Student: How does the starting design sit on its target, a DUF3168 domain-containing protein from Nocardiaceae?

The target sequence is: MNRPPPFPDAEEVLVNLLDGIGGGYACTALPDEKEFDAKIPIIVCNRIGGGSSDGITDNALCGVLVIHKTRGKAWVLAGEVRDAILSAGNTRVGGVLIDTTSETTGNQEVADIDPDNRMVDSSFYLNFRRPRS

The starting minibinder, 72 residues long, is: SERSQLRGAAMWKVLFELARAGSLEEARRRYEESLAEFRREFGGDPDYEESVASLERNFEQAVRARRRREAQ

This is the structural model for those sequences.
């Protein structure tokens, strides 16, 4: 009995797409307190929702958090991250085809976590087809 | 949507609570409390299970990183 392979891991695809942009460290989990400052600039990629209504495509809702040393640098990096994601539709990243990308929440500061406003949050849908076996 | 924004922000807060924990025991305590709060607010959301899966991966990574340091 053949089972189709699982949908691609959206978080892994995002890390592969974004790592090194602007000198940033792309990850799915924050470095702990002892390593945090050494890893800045940081690009955190987490799936926060979405799914497959048709069993053929996966529409992964992903959050991206950019952390830098200053507000200005955080916004510059967030813009670069946004451009990379929105340009990734119909491209392969780490062997995975990304069908489409779209922005759902534009760049905004997360002041209640960082009062110095060095963190910029955004979210996107990444759309994938189920791989063929 | 505004609901997805609130859920995403709440998830970032959980990640920061994990990053700030000084020990494995503290990380587990903070995660369990944060997840309980998250479930109370978002447990009815259609995206809840995907959000929790992401949080659990983060918790597992935080645990592994701390165990690795303590073993050295």
């Amino acid at each position: 009995m053949n089972r189709p392979p699982p949908f691609p891991d959206a978080e892994e695809v995002l890390v592969n797409l974004l790592d090194g942009i602007g000198g940033g460290y792309a990850c799915t989990a924050l470095p702990d307190e002892k390593e945090f400052d050494a890893k800045i600039p940081i690009i955190v990629c987490n799936r926060i929702g979405g799914g497959s209504s048709d069993g053929i495509t996966d529409n992964a809702l992903c959050g991206v958090l950019v952390i830098h040393k200053t507000r200005g640098k955080a916004w510059v990096l967030a813009g670069e991250v946004r451009d990379a994601i929105l340009s990734a539709g119909n491209t392969r990243v780490g062997g995975v085809l990304i069908d489409t990308t779209s922005e759902t929440t534009g760049n905004q500061e997360v002041a209640d976590i960082d009062p110095d406003n060095r963190m910029v949050d955004s979210s996107f849908y990444l759309n994938f087809r189920r791989p063929r076996s | 949507s505004e609901r997805s924004q609130l859920r995403g922000a709440a998830m970032w807060k959980v990640l920061f609570e994990l990053a700030r924990a000084g020990s494995l025991e503290e990380a587990r305590r903070r995660y369990e409390e944060s997840l309980a709060e998250f479930r109370r607010e978002f447990g009815g959301d259609p995206d809840y299970e995907e959000s929790v899966a992401s949080l659990e991966r983060n918790f597992e990574q935080a645990v592994r990183a701390r165990r690795r340091r303590e073993a050295q």

Tutor: All structures and binding effects here are predicted by computation, and none is measured. The binder's helix 1 lays M11, W12, L15 and F16 on a largely hydrophobic target surface that includes L30, F36, I48 and L65. Helix 3 adds polar contacts, including salt bridges to the target's E11, D32 and R47.

Student: The first step edits the binder from S to A at position 4, Q to R at position 5 and V to A at position 63. What happens?

Tutor: It is predicted to diminish binding sharply. In helix 1, S4 grazes the target's I48 and L61, and Q5 rests on its T105; V63, in helix 3, has no lasting contact. The variant has no reliable pose, so the starting design stays the baseline, the best so far.

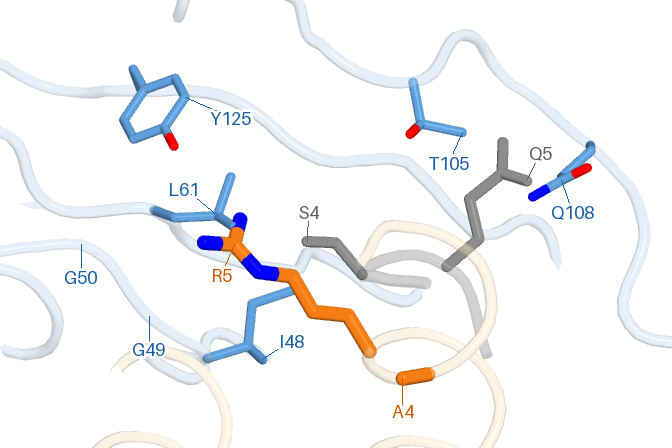
The edits at positions 4 and 5 are overlaid on the earlier pose near target I48, L61 and T105, with old side chains gray, new ones orange and target residues blue. Dashes in these pictures mark polar contacts in a single prediction; the text goes by what most predictions agree on, which may be fewer bonds.

Student: What about S to E at position 4, R to N at position 7 and F to Y at position 16?

Tutor: Predicted binding diminishes greatly, and no dependable pose emerges. Binder R7 normally hydrogen-bonds to the target's I48 backbone, while F16 nestles among its L30, F36, L65, I113 and M119. A hydroxyl may suit that oily pocket poorly, though any of the edits could be responsible.

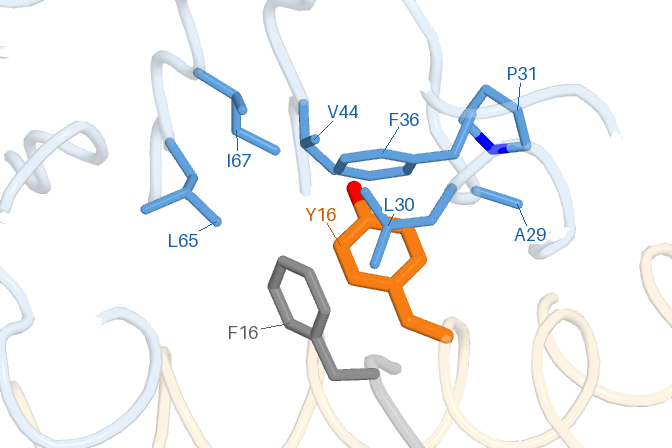
F to Y at position 16 is overlaid on the earlier pose near target L30, F36 and L65.

Student: And R to V at position 7, D to R at position 47 and S to G at position 54?

Tutor: These are predicted to diminish binding severely, leaving the pose uncertain. Each replaces a hydrogen-bonding residue: R7 bonds to the target's I48 backbone, loop residue D47 to its G50 backbone, and S54 in helix 3 to its E11.

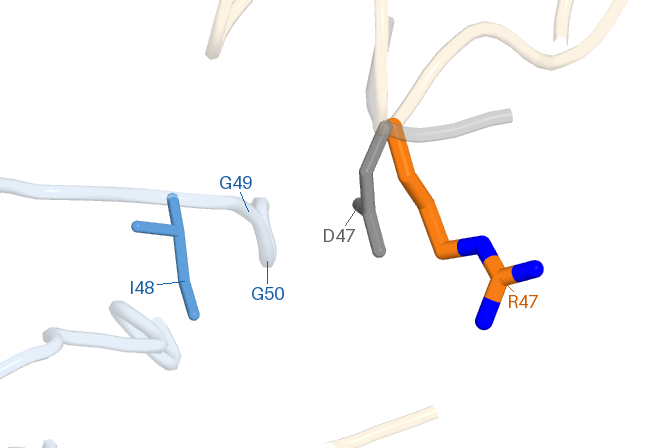
D to R at position 47 is overlaid on the earlier pose beside target I48, G49 and G50.

Student: Next come K to R at position 13, F to L at position 16, R to N at position 20 and R to E at position 69.

Tutor: Expected binding diminishes steeply, without a trustworthy pose. In the baseline, K13 pairs with target D112, R69 pairs with target D32, and R20 only brushes the surface. Leucine may underfill F16's pocket, and the new E69 could repel D32.

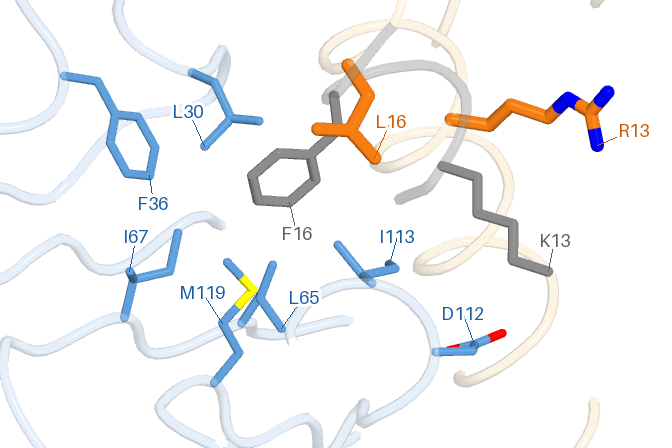
The edits at positions 13 and 16 are overlaid on the earlier pose among target L30, F36, D112 and I113.

Student: What does S to A at position 4 do alone?

Tutor: It is predicted to diminish binding markedly. No clear pose forms, which serine's faint contact with target I48 and L61 does not explain.

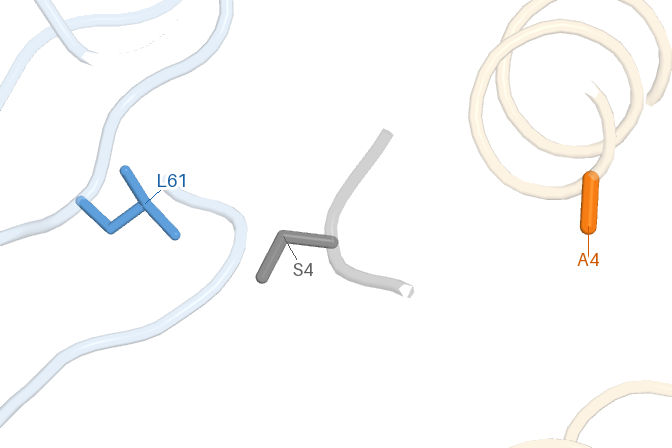
S to A at position 4 is overlaid on the earlier pose near target L61.

Student: And Q to R at position 5 alone?

Tutor: Here too, modelled binding diminishes greatly. A longer, charged side chain replaces the one resting on target T105, but with no settled pose the cause is unclear.

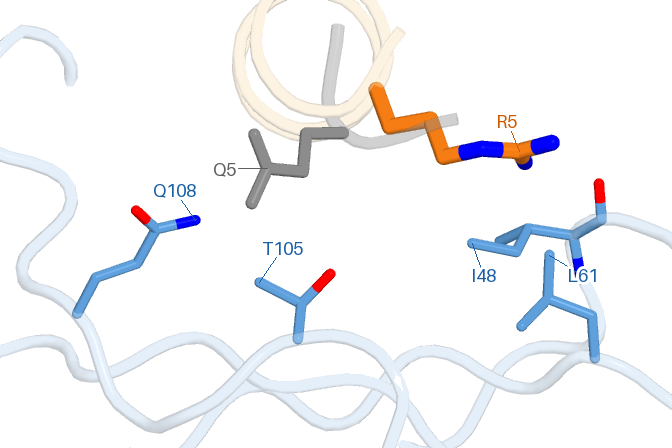
Q to R at position 5 is overlaid on the earlier pose near target T105 and Q108.

Student: How about R to Y at position 7, M to Q at position 11 and E to W at position 50?

Tutor: The set is predicted to diminish binding heavily, and the binder docks differently. Positions 7 and 11 leave target I48: Y7 meets D32, E33 and F36, and Q11 meets L30. In helix 3, W50 gives up the salt bridge to target R47 and just grazes D112. The old contacts probably help set the orientation.

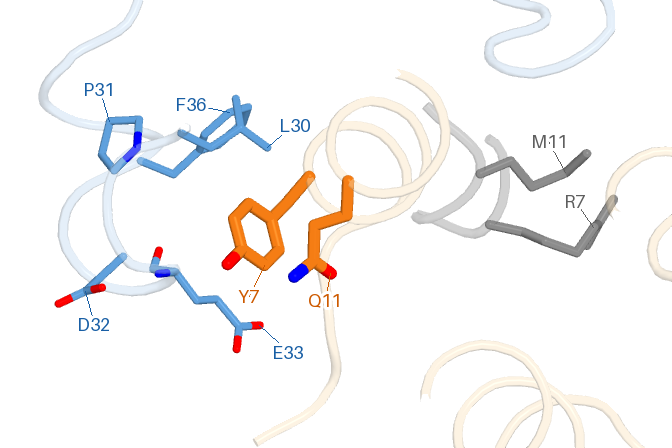
The edits at positions 7 and 11 appear near target L30, E33 and F36, with the old binder overlaid on the new pose.

Student: Now take F to Y at position 16, D to E at position 47 and Q to N at position 61.

Tutor: Conservative as they look, they are predicted to diminish binding drastically, with no credible pose. Besides adding the hydroxyl, they alter the reach of D47, at target G49 and G50, and of Q61, which hydrogen-bonds from helix 3 to target T28.

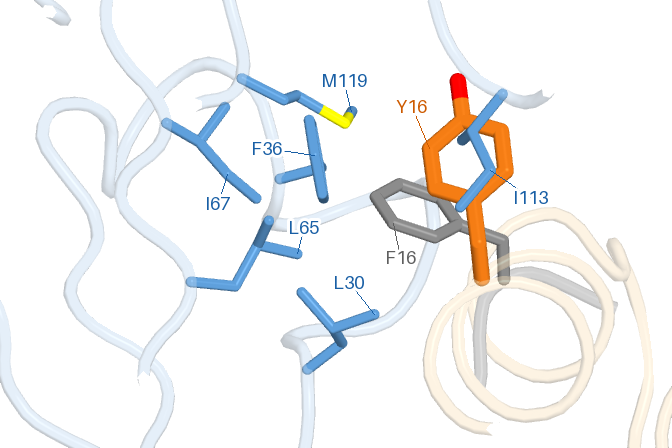
F to Y at position 16 is shown with target L30, F36, L65 and M119.

Student: What about S to A at position 4, Q to R at position 5, R to K at position 20 and S to T at position 23?

Tutor: This combination is predicted to boost binding and becomes the baseline. The contacts hardly explain it. A4 and R5 touch what their predecessors did, K20 brushes target E33 but no longer I113, and loop residue T23 has no stable contact. The first two edits each fare badly alone, so context seems to matter.

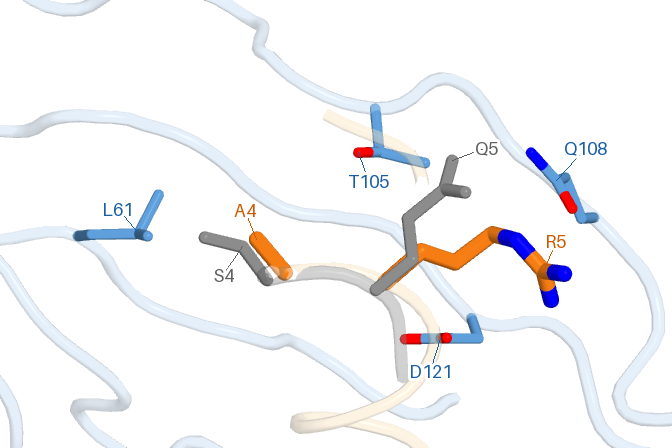
The edits at positions 4 and 5 are shown near target L61, T105, Q108 and D121.

Student: From there, what of R to K at position 5, S to T at position 51 and N to H at position 58?

Tutor: Computed binding diminishes sharply, and the pose becomes unreliable. R5 rests on target T105, while S51 and N58 in helix 3 hydrogen-bond to the target backbone at I48 and T28. Bulkier residues may crowd those close approaches.

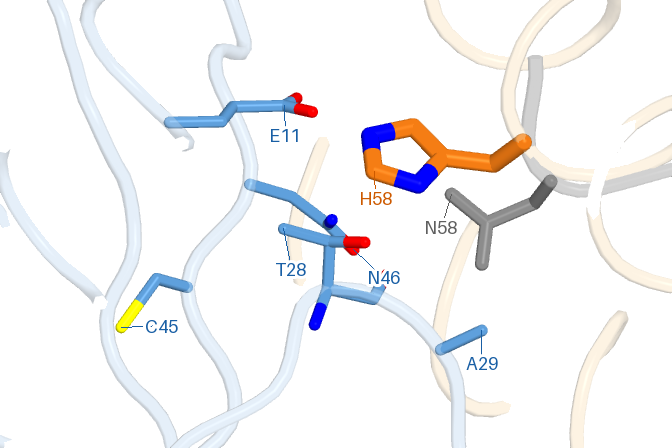
N to H at position 58 is overlaid on the earlier pose near target T28, A29 and N46.

Student: And R to E at position 5, G to N at position 8 and S to A at position 51?

Tutor: They are predicted to diminish binding substantially. E5 still rests on target T105, and N8 presses on I48, which glycine only skims. A51, lacking a hydroxyl, loses the bond to I48's backbone, one plausible cost.

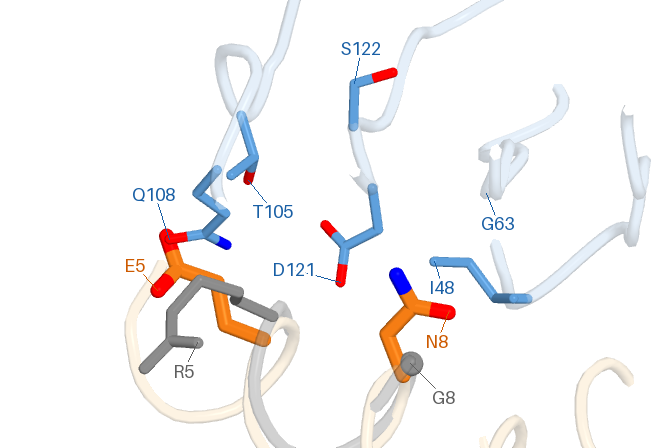
The edits at positions 5 and 8 are shown near target I48, T105 and D121.

Student: What does N to A at position 58 do?

Tutor: It is predicted to boost binding, so it joins the baseline. Alanine gives up the bond to target T28 but stays against A29. Binder S54 trades a hydrogen bond to the target's R47 backbone for one to N46, and W12 gains contact with target I113. Perhaps the smaller residue lets the helices settle better.

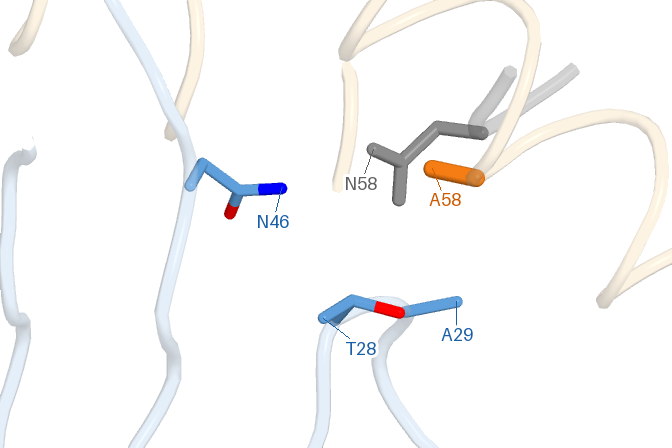
N to A at position 58 is shown beside target T28, A29 and N46.

Student: Next are A to V at position 4, R to V at position 5, K to F at position 13 and L to I at position 15.

Tutor: Predicted binding diminishes severely, with no convincing pose. Phenylalanine cannot keep K13's salt bridge to target D112, and isoleucine reshapes L15's contact with target L30. Valine and isoleucine also branch near the backbone, which may weaken helix 1.

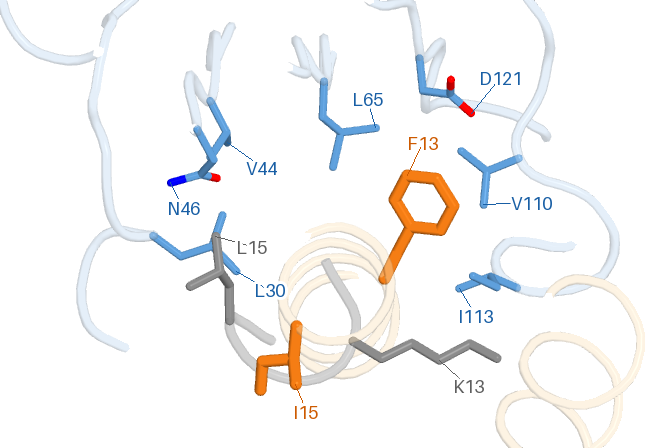
The edits at positions 13 and 15 are shown near target L30, V110 and I113.

Student: And K to R at position 13 alone?

Tutor: It is predicted to leave binding essentially unchanged, and the baseline keeps lysine. Arginine still lies against target I113 but misses the D112 salt bridge, suggesting that this pairing is dispensable here.

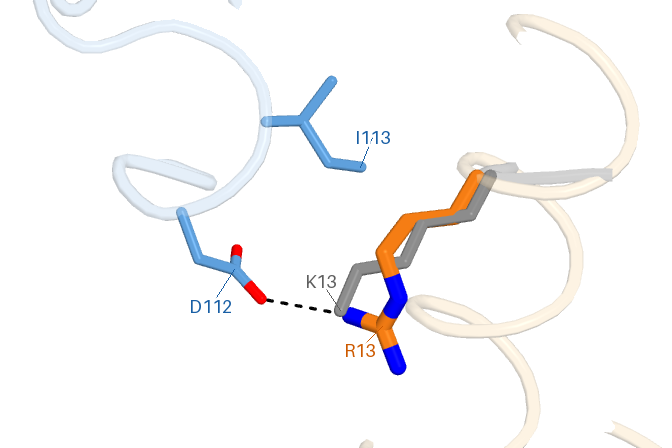
K to R at position 13 is shown with target D112 and I113.

Student: What about E to K at position 50?

Tutor: A large change: it is predicted to diminish binding, and no firm pose remains. E50 lies against target R47 and G49 and forms a salt bridge with R47. Lysine probably turns that attraction into repulsion.

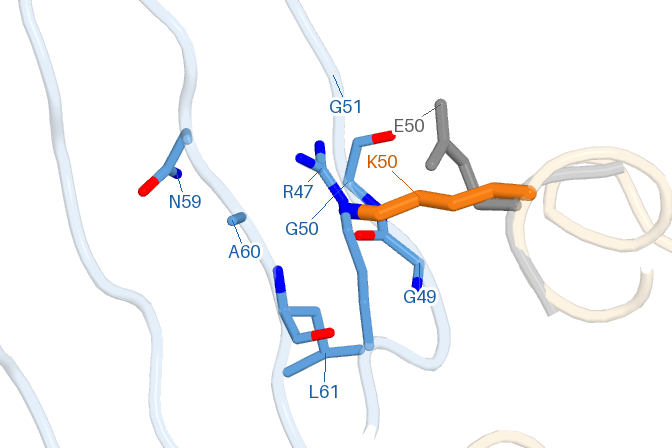
E to K at position 50 is overlaid on the earlier pose near target R47 and G49.

Student: Suppose we combine L to E at position 6, A to L at position 9 and K to R at position 13?

Tutor: Together they are predicted to boost binding, and all three carry forward. Position 6 stays off the target. L9 packs against the hydrophobic target V110, whereas alanine only skims I113, and R13 now pairs with D112. Binder R5 gains a salt bridge to target D121, while W12 trades packing on target V44, N46 and I113 for a hydrogen bond to N46. L9 is a plausible contributor, but its effect is not isolated.

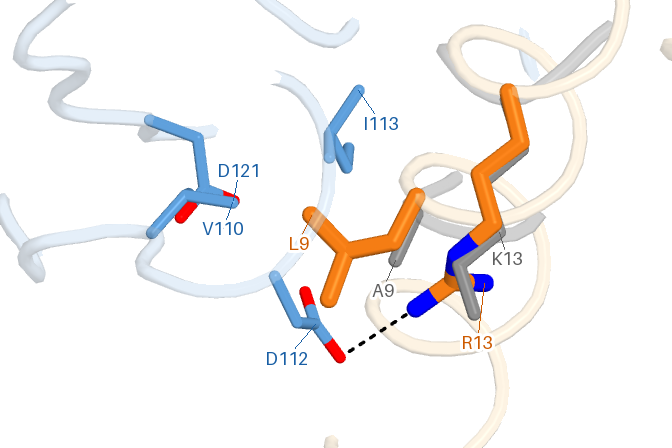
The edits at positions 9 and 13 are shown with target V110, D112 and I113.

Student: How does A to Q at position 62 fare?

Tutor: Modelled binding holds roughly level, so the baseline stands. From helix 3, alanine grazes target A29, while glutamine hydrogen-bonds to the L30 backbone. That bond may merely replace one with water.

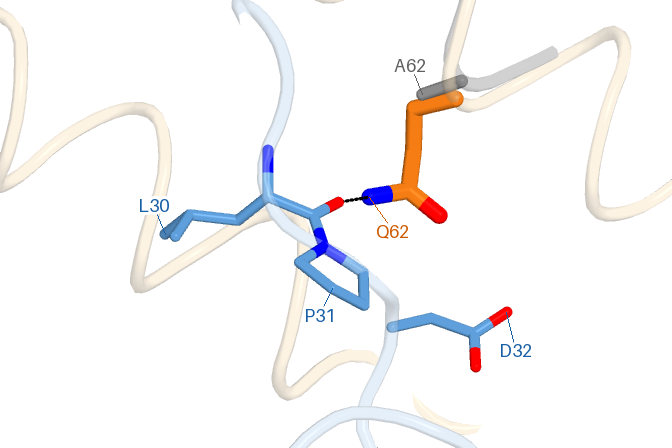
A to Q at position 62 is shown beside target L30, P31 and D32.

Student: What about M to F at position 11, F to N at position 16, S to F at position 51 and R to K at position 69?

Tutor: The group is predicted to diminish binding greatly. F11 touches target N46 as well as I48, but N16 only brushes I113, leaving the hydrophobic pocket unfilled. F51 swaps the bond to I48 for packing, and K69 keeps target D32 but loses E35. The vacated pocket is a likely cost, though not a proven one.

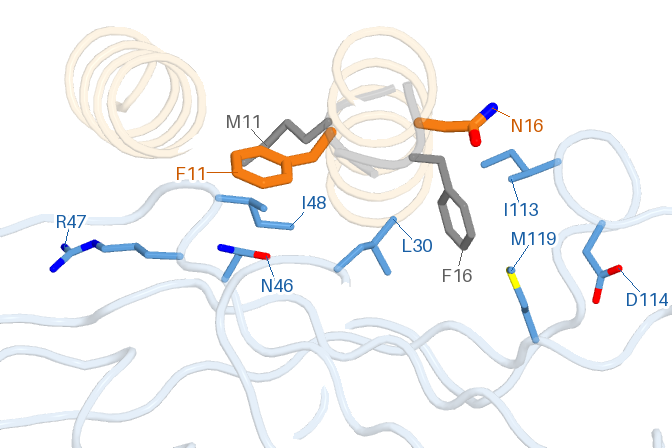
The edits at positions 11 and 16 are shown among target L30, N46, I48 and I113.

Student: And L to H at position 15?

Tutor: This single edit is predicted to diminish binding steeply. The pose shifts, and H15 leaves target L30, scarcely reaching I113. Binder F16 loses target I67 and D114, and R5 no longer packs against D121. The more polar histidine seems a poor partner for L30.

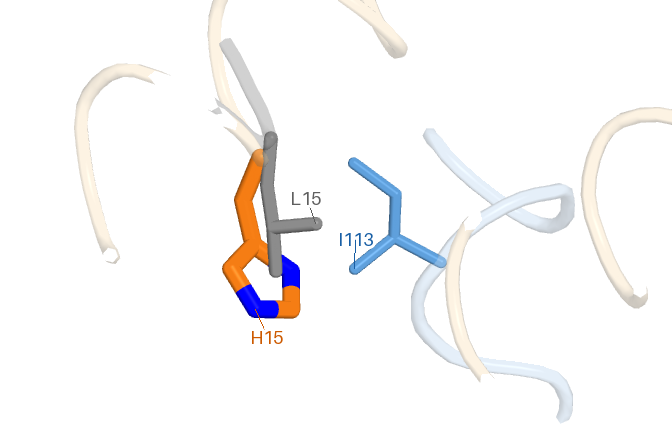
L to H at position 15 is shown near target I113, with the old binder overlaid on the new pose.

Student: Which design is best overall?

Tutor: The one carrying A4, R5, E6, L9, R13, K20, T23 and A58. Its modelled interface is confident, and its edits are predicted to boost binding greatly over the start.

Its sequence is: SERARERGLAMWRVLFELAKAGTLEEARRRYEESLAEFRREFGGDPDYEESVASLERAFEQAVRARRRREAQ

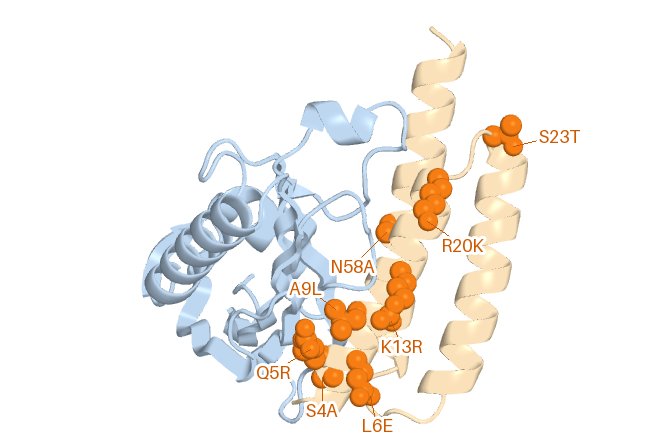
The final complex shows the target in pale blue, the binder in pale orange and the side chains that differ from the start as orange spheres.

Student: So what does this target want from a binder?

Tutor: The predictions favor a hydrophobic face on helix 1: L9 on target V110, M11 on I48, W12 over G63 to L65, L15 on L30, and F16 between L30, F36 and M119. Around it they favor complementary charges, with binder E50 at target R47, R5 at D121, R57 at E11, and R69 at D32 and E35. Position 13 tolerates lysine or arginine, and position 58 prefers alanine to asparagine. The best design also keeps hydrogen bonds from R7 and S51 to the target's I48 backbone.

The clearest things to avoid are a positive charge at position 50 and histidine at position 15. Replacing F16 or S51 also looks risky, though that evidence comes only from combined edits.